# Mutating a minibinder against CutA

The target is the divalent-cation tolerance protein CutA from Rhabditida.

Target sequence: MSILRVVYITVPNENVANTLARSFVEKKLAACVNIVSNVKSVYEWEGKLSEDNELLLIVKTQQSHLESLQEELKQNHPYEVPEFVALPIDYASEPYGKWMLEQTKNK

Starting binder: SEEEAELAGLSGEEREARLAMRGYVDPVIKRNYWAFALAIKEKNAEMARRIVRKIRKVIAEAEAAGSKYQAKRLRAVLKEMERRLRELERELGQ

The two are predicted to dock like this:
């Protein structure tokens, strides 16, 4: 299942998480989105350590949808530069991988 | 303190914006403030304009929610962003 992808996206609050997750699934840009609460993000900003409380979206999708997914994210994410990192799924069980492809089939 | 020294040379608007960013800042504001600084540095006026629109939306939401102190703090940040955007637009002839 080399065309399957998992995408990590962080969001600032639950309303953004729910809006994006719903949109991705309804538009068949994702088969599933897990919403993980209570994520602490640690990074450097202007030379100083920063911490944010965020949520993590784990988006299960396929390679052909990454550009459309990113465009949907851009239109609905309150950050101008949101995290969008895609990883290949090396292995998915056959029934689950098949389900992912079916759920992201346009039309 | 180091923070007081940084503030000492700033204009009134820059100083107010820096003061508004002290302490806990909502990630939407913090991440977009960083992105705005990048847009200005890279002369990307369209990105800078998009960020200003996002900040205006946050302020409108804070006002609708009755968060007057928060809205006032964010207006200081917005005012400085708008000043820097106008400077960039003049530089680019836009």
């Amino acid at each position: 299942m080399s065309i399957l992808r998992v995408v990590y996206i962080t969001v600032p609050n639950e309303n953004v998480a729910n809006t994006l997750a719903r949109s991705f699934v309804e538009k068949k840009l994702a088969a599933c989105v897990n919403i993980v609460s209570n994520v602490k993000s640690v990074y450097e900003w202007e030379g100083k350590l920063s911490e944010d409380n965020e949520l993590l979206l784990i988006v299960k999708t396929q390679q052909s949808h990454l550009e459309s997914l990113q465009e949907e994210l851009k239109q609905n994410h309150p950050y101008e530069v949101p995290e969008f990192v895609a990883l290949p799924i090396d292995y998915a069980s056959e029934p689950y991988g098949k389900w992912m492809l079916e759920q992201t089939k346009n039309k | 303190s180091e923070e007081e020294a940084e503030l000492a040379g700033l204009s009134g608007e820059e100083r107010e914006a820096r003061l508004a960013m002290r302490g806990y800042v909502d990630p939407v504001i913090k991440r977009n403030y960083w992105a705005f600084a990048l847009a200005i540095k890279e002369k990307n006026a369209e990105m800078a304009r998009r960020i200003v629109r996002k900040i205006r939306k946050v302020i409108a939401e804070a006002e609708a929610a009755g968060s007057k102190y928060q809205a006032k703090r964010l207006r200081a940040v917005l005012k400085e962003m708008e000043r820097r955007l106008r400077e960039l637009e003049r530089e680019l002839g836009q």

All structures and binding outcomes here were predicted computationally, and none was measured in an experiment.

## Step 1: E6R

With E6R, the binder was predicted to bind about as strongly as the starting design, which remained the working design. E6, in the binder's first helix, only grazed target K48, and arginine found no lasting partner. Charge at this peripheral position seemed to matter little.

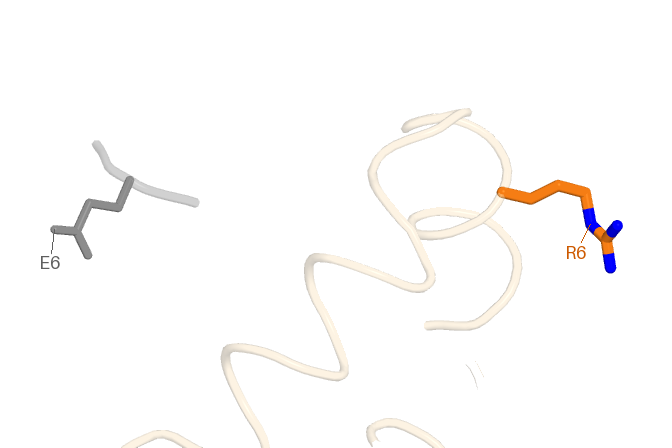
E6R, with the old binder laid onto the new pose, the old side chain gray and the new one orange; target residues, blue in close-ups, are too distant to be drawn. In every panel, a dashed line is a polar contact in that particular model; the text goes by what most predictions agree on, which may be fewer bonds.

## Step 2: E6D/R31S/M47L

Following E6D/R31S/M47L, the target was expected to be bound far worse, and no reliable pose emerged. In the binder's second helix, R31 had formed salt bridges with target D52 and E54, hydrogen-bonded to Y43 and rested against Y43 and Y79. Serine lacks that reach and charge, a plausible cause, although the other mutations may have contributed.

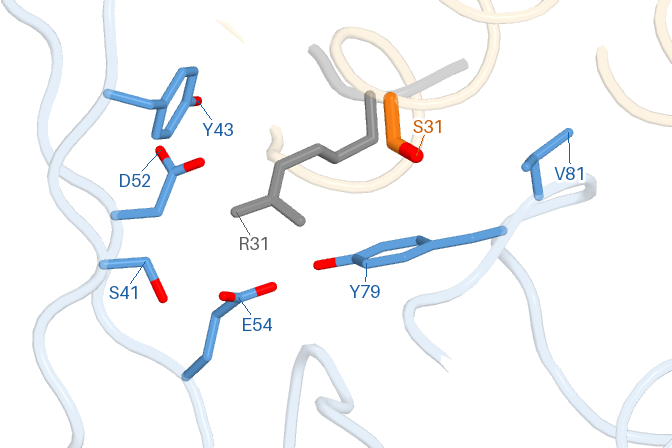
R31S with target Y43, D52, E54 and Y79.

## Step 3: V28I/R31T/R50F

Predicted binding after V28I/R31T/R50F deteriorated sharply, leaving no dependable complex. Binder V28 had leaned on target P12 and P78, while R50, in the third helix, had paired with target E80. Replacing R31 and R50 together stripped positive charge from opposite an acidic surface, though neither could be blamed individually.

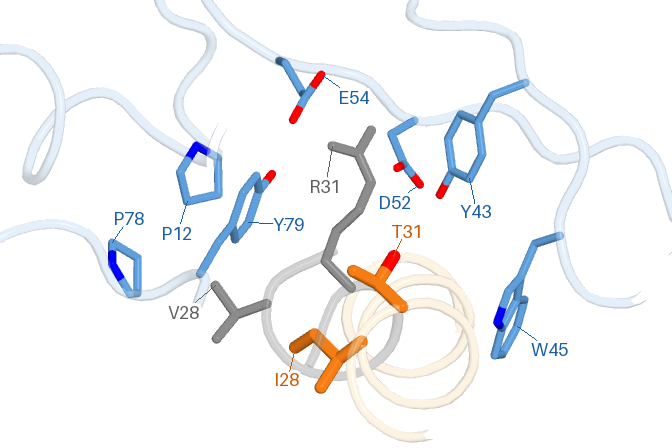
R31T and V28I laid onto the earlier pose, near target P12, Y43, D52, E54, P78 and Y79.

## Step 4: K54A

K54A was strongly unfavorable for predicted binding, and the binder could not be placed with confidence. Its third-helix K54 had lain against target E80. This lone truncation suggested that the lysine's length, charge or both were needed.

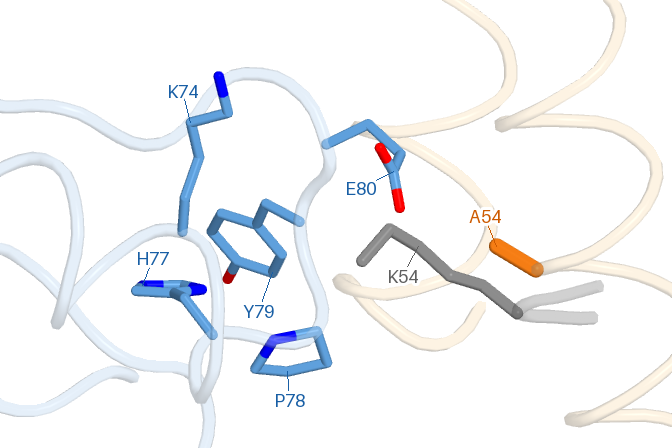
K54A with target K74 and H77 through E80.

## Step 5: W34F

The W34F binder was computed to bind about as strongly as the working design and was not adopted. Its second-helix tryptophan had packed against target W45; phenylalanine kept that contact and also met Y43. A smaller aromatic ring apparently served equally well.

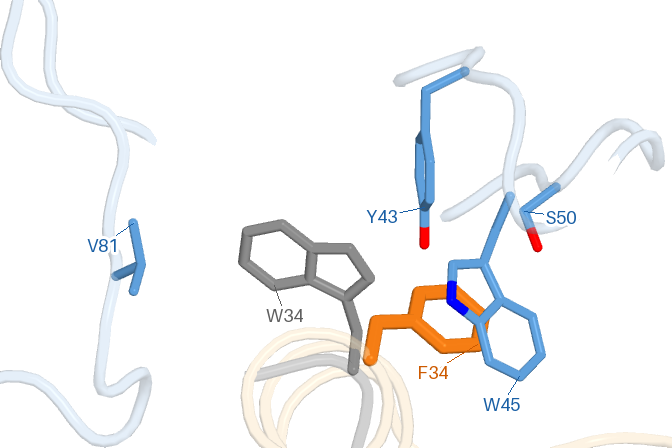
W34F with target Y43, W45, S50 and V81.

## Step 6: M47R

After M47R, the model had the target bound about as well as before, so methionine stayed. In the binder's third helix, M47 had rested on target E80, and arginine did likewise while adding a salt bridge. With binder R50 already paired to that glutamate, further charge may have offered little.

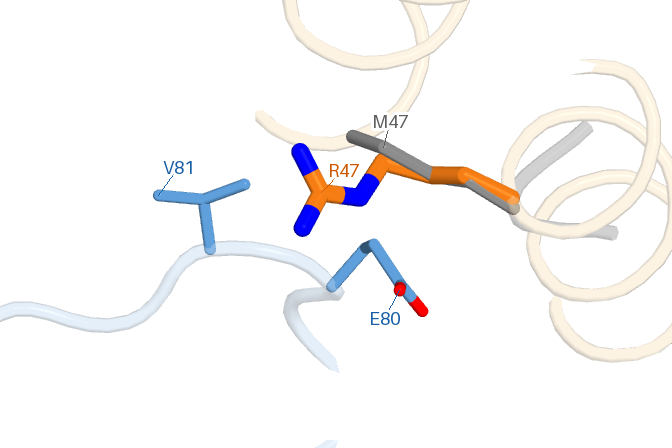
M47R with target E80 and V81.

## Step 7: K54E

Modelled binding fell steeply with K54E, and no credible pose was found. The mutation put a negative binder side chain where lysine had met target E80. Repulsion was plausible, but neutral alanine had also fared badly, so losing the lysine may have been enough.

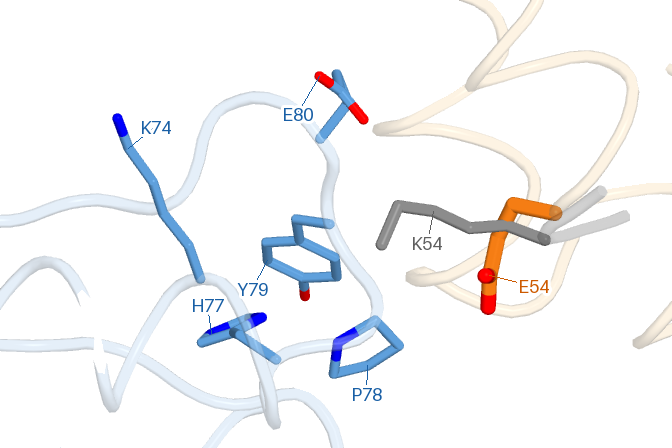
K54E with target K74 and H77 through E80.

## Step 8: M21K/K30Y/R31G

M21K/K30Y/R31G was predicted to be highly unfavorable, giving no trustworthy complex. Binder M21 had had no stable target contact, but K30 and R31 had both formed salt bridges with target D52. Losing these charges probably hurt, and glycine may also have loosened the second helix.

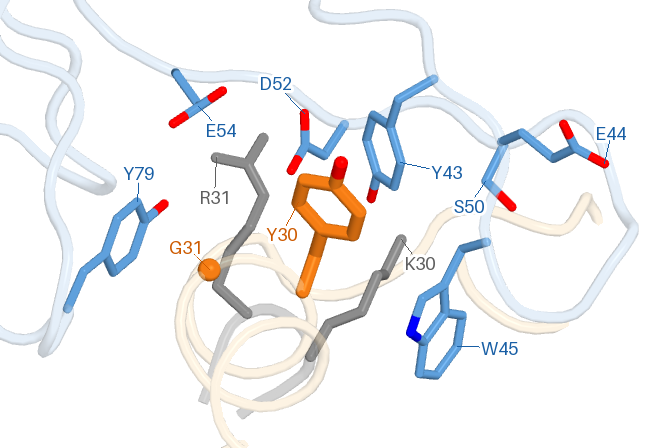
K30Y and R31G with target Y43, W45, D52, E54 and Y79.

## Step 9: M47Q/R50Y/I51M

With M47Q/R50Y/I51M, the binder was expected to bind far more weakly and had no convincing pose. All the original side chains had packed from the third helix against target E80. The mutations reshaped that cluster and removed R50's charge, and their effects could not be separated.

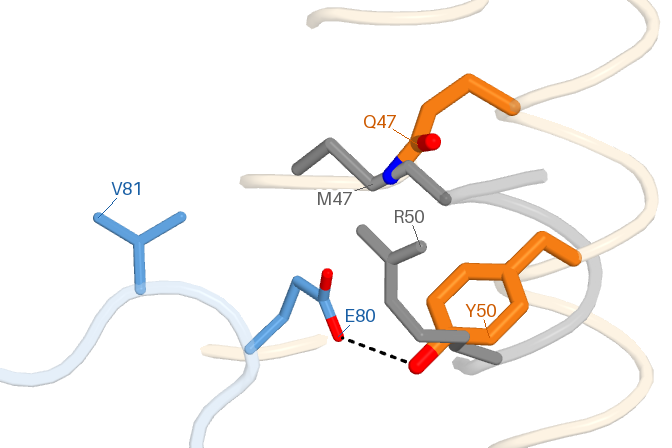
R50Y and M47Q with target E80 and V81.

## Step 10: P27Y/M47H/R50Y

Following P27Y/M47H/R50Y, the target was predicted to be bound much worse, with no reliable arrangement. The binder's compact P27 had sat against target D52 and Y79, where tyrosine might have been awkward to fit. Changing M47 and R50 beside target E80 was an equally possible cause.

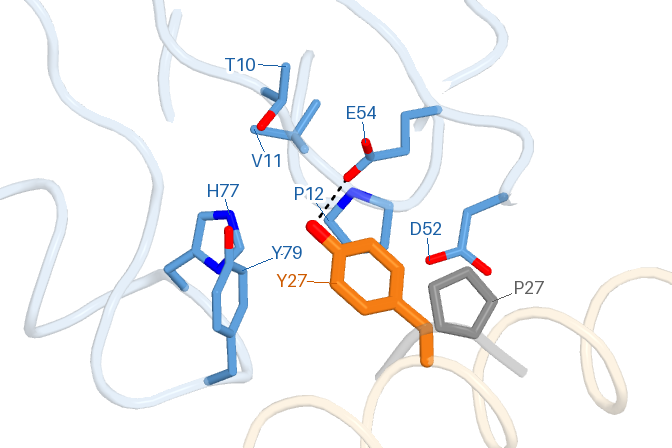
P27Y with target P12, D52, E54, H77 and Y79.

## Step 11: I51M

Computed binding deteriorated greatly after I51M alone, and the pose became uncertain. Binder I51 had packed against target E80. Methionine is also hydrophobic but longer and unbranched, so shape seemed important here. This mutation might have sufficed to explain step 9.

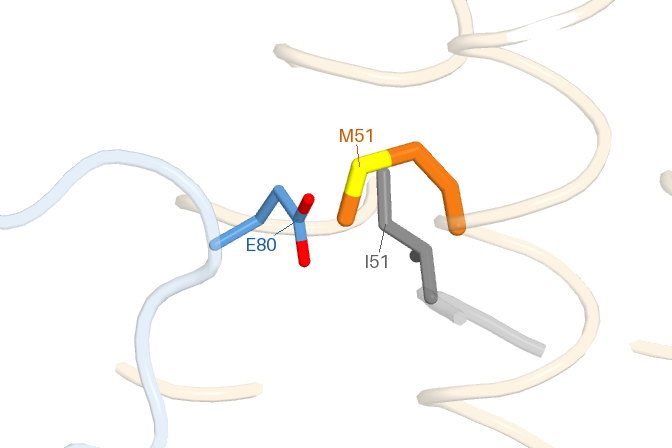
I51M beside target E80.

## Step 12: I51V

I51V was favorable for predicted binding and became the working design. Valine still packed against target E80, while binder A35 gained contact with E80 and binder K54 with Y79. Binder R31 lost its hydrogen bond to target Y43. Keeping isoleucine's branching with one carbon less may have let the helices settle closer to the target loop.

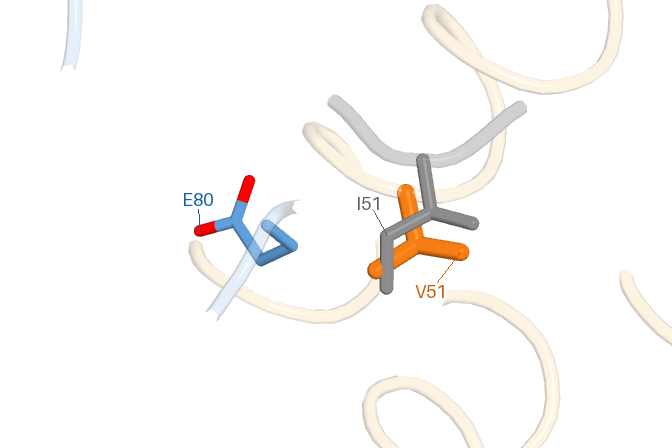
I51V beside target E80.

## Step 13: P27R/F36M/V58A

The P27R/F36M/V58A binder was predicted to bind far more strongly than the working design, and all three mutations were carried forward. Like proline, R27 packed against target D52 and Y79, but it also hydrogen-bonded to the backbone of P12. Binder positions 36 and 58 had no lasting target contact before or after.

Binder Y24 replaced V28 against target P12 and P78. The gain came despite binder K30 losing its salt bridge to target D52 and binder R50 approaching the like-charged target K74. R27 offered the most direct explanation, but the other mutations could have helped by adjusting the helices.

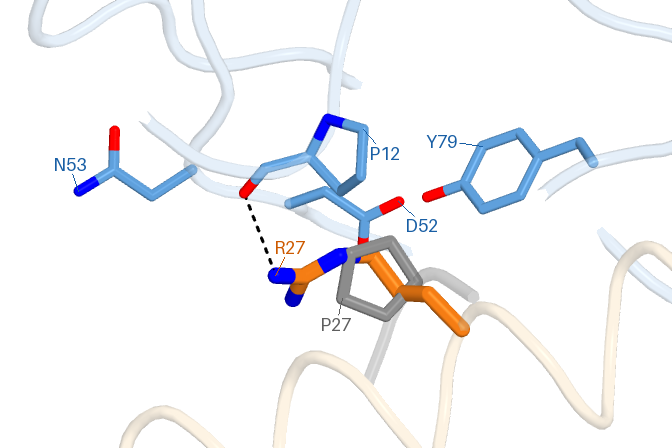
P27R with target P12, D52, N53 and Y79.

## Step 14: A35V

After A35V, the target was expected to be bound far worse than by the new working design. Valine kept the second-helix alanine's contact with target E80 and added V81, while binder M47 lost touch with E80. The extra bulk may have crowded the site, and valine also suits helices less well than alanine.

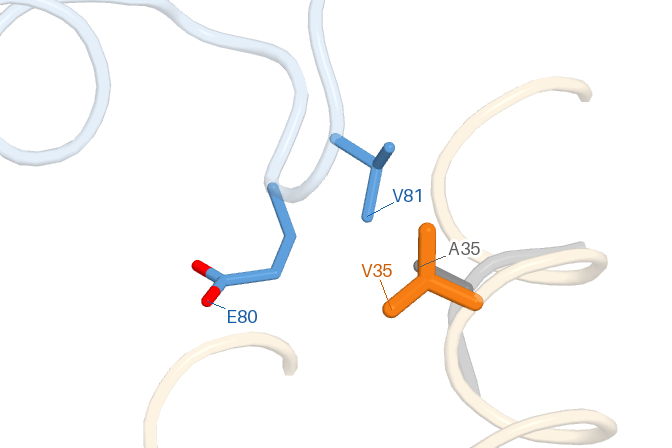
A35V with target E80 and V81.

## Step 15: N32R/M47F/R50L

Predicted binding dropped markedly with N32R/M47F/R50L. Binder N32 had hydrogen-bonded to the target backbone at P78 and E80; arginine kept the P78 bond but traded the other for a salt bridge with E80. Binder F47 packed against target E80 and V81, while L50 gave up arginine's salt bridge to E80. Binder R31 also lost a hydrogen bond to the target's V81 backbone. The new contacts apparently could not replace the original polar network.

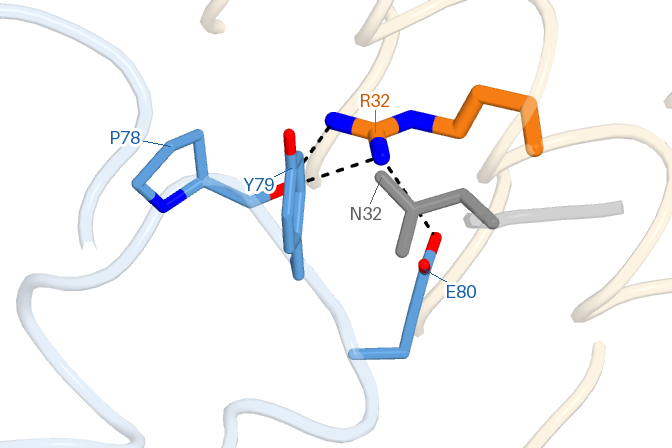
N32R with target P78, Y79 and E80.

## Step 16: R27L/N32Y/W34F

R27L/N32Y/W34F was strongly unfavorable in the prediction. Binder L27 still packed against the target but could not hydrogen-bond to its P12 backbone. Binder Y32 lost asparagine's backbone bonds and merely brushed target P78. Salt bridges from binder K30 and R31 to target D52 and E54 returned without rescuing the design. Binder F34 preserved the packing on target W45 and V81 and had been tolerated in step 5, making the other mutations likelier causes.

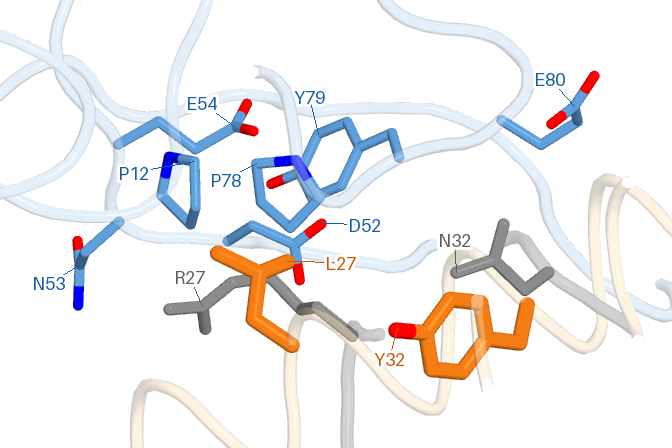
R27L and N32Y with target P12, D52, P78, Y79 and E80.

## Step 17: A35R/M47Q/K54I

With A35R/M47Q/K54I, the binder was computed to bind much more weakly, and no dependable pose remained. All the replaced residues had touched target E80, and binder K54 had also hydrogen-bonded to the target backbone at K74 and H77, which an isoleucine side chain cannot do. Earlier steps made both losing this lysine and enlarging A35 plausible causes.

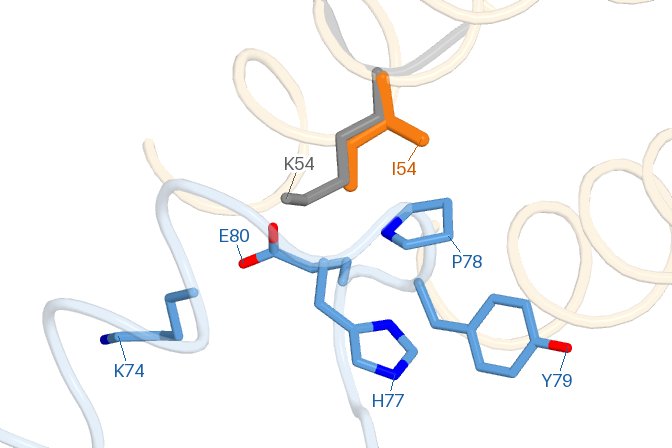
K54I laid onto the earlier pose, with target K74 and H77 through E80.

## The final design

The best design came from step 13 and carried P27R/F36M/I51V/V58A. It was predicted to bind far better than the starting design, with a confidently modelled interface.

Final binder: SEEEAELAGLSGEEREARLAMRGYVDRVIKRNYWAMALAIKEKNAEMARRVVRKIRKAIAEAEAAGSKYQAKRLRAVLKEMERRLRELERELGQ

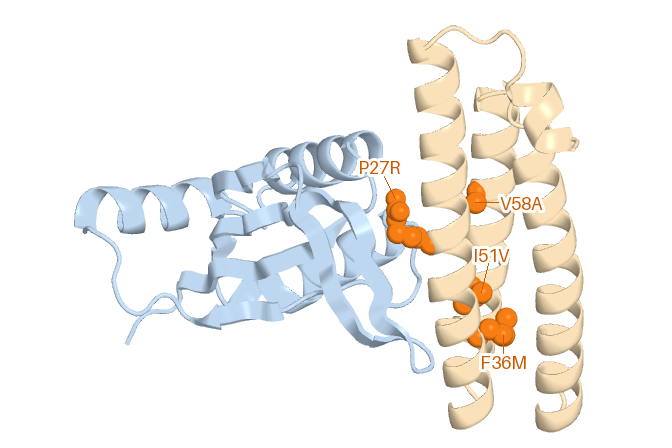
The whole final complex, with the target pale blue, the binder pale orange and side chains that differ from the start as orange spheres.

## What the predictions favor against CutA

The predictions favor a close fit of the binder's second and third helices around the target's H77–V81 loop. Binder A35, M47, R50, V51 and K54 surround target E80. Position 35 appears to need a small side chain and 51 a compact, branched one, while 47 tolerated either long methionine or arginine in the starting design.

They also favor hydrogen-bond donors that reach the target backbone: R27 to P12, R31 to V81, N32 to P78 and E80, and K54 to K74 and H77. Lysine 54 has the most direct support. R31, N32 and the salt-bridging R50 look worth keeping, although they were only changed alongside other residues.

Aromatic packing completes the modelled interface, with binder Y24 on target P12 and P78, and tryptophan or phenylalanine at binder position 34 on target W45. Binder K30 also rests on W45 and hydrogen-bonds to target Y43.

The predictions argue against replacing K54, enlarging A35, putting methionine at 51, or giving up backbone hydrogen bonds in exchange for extra packing or salt bridges.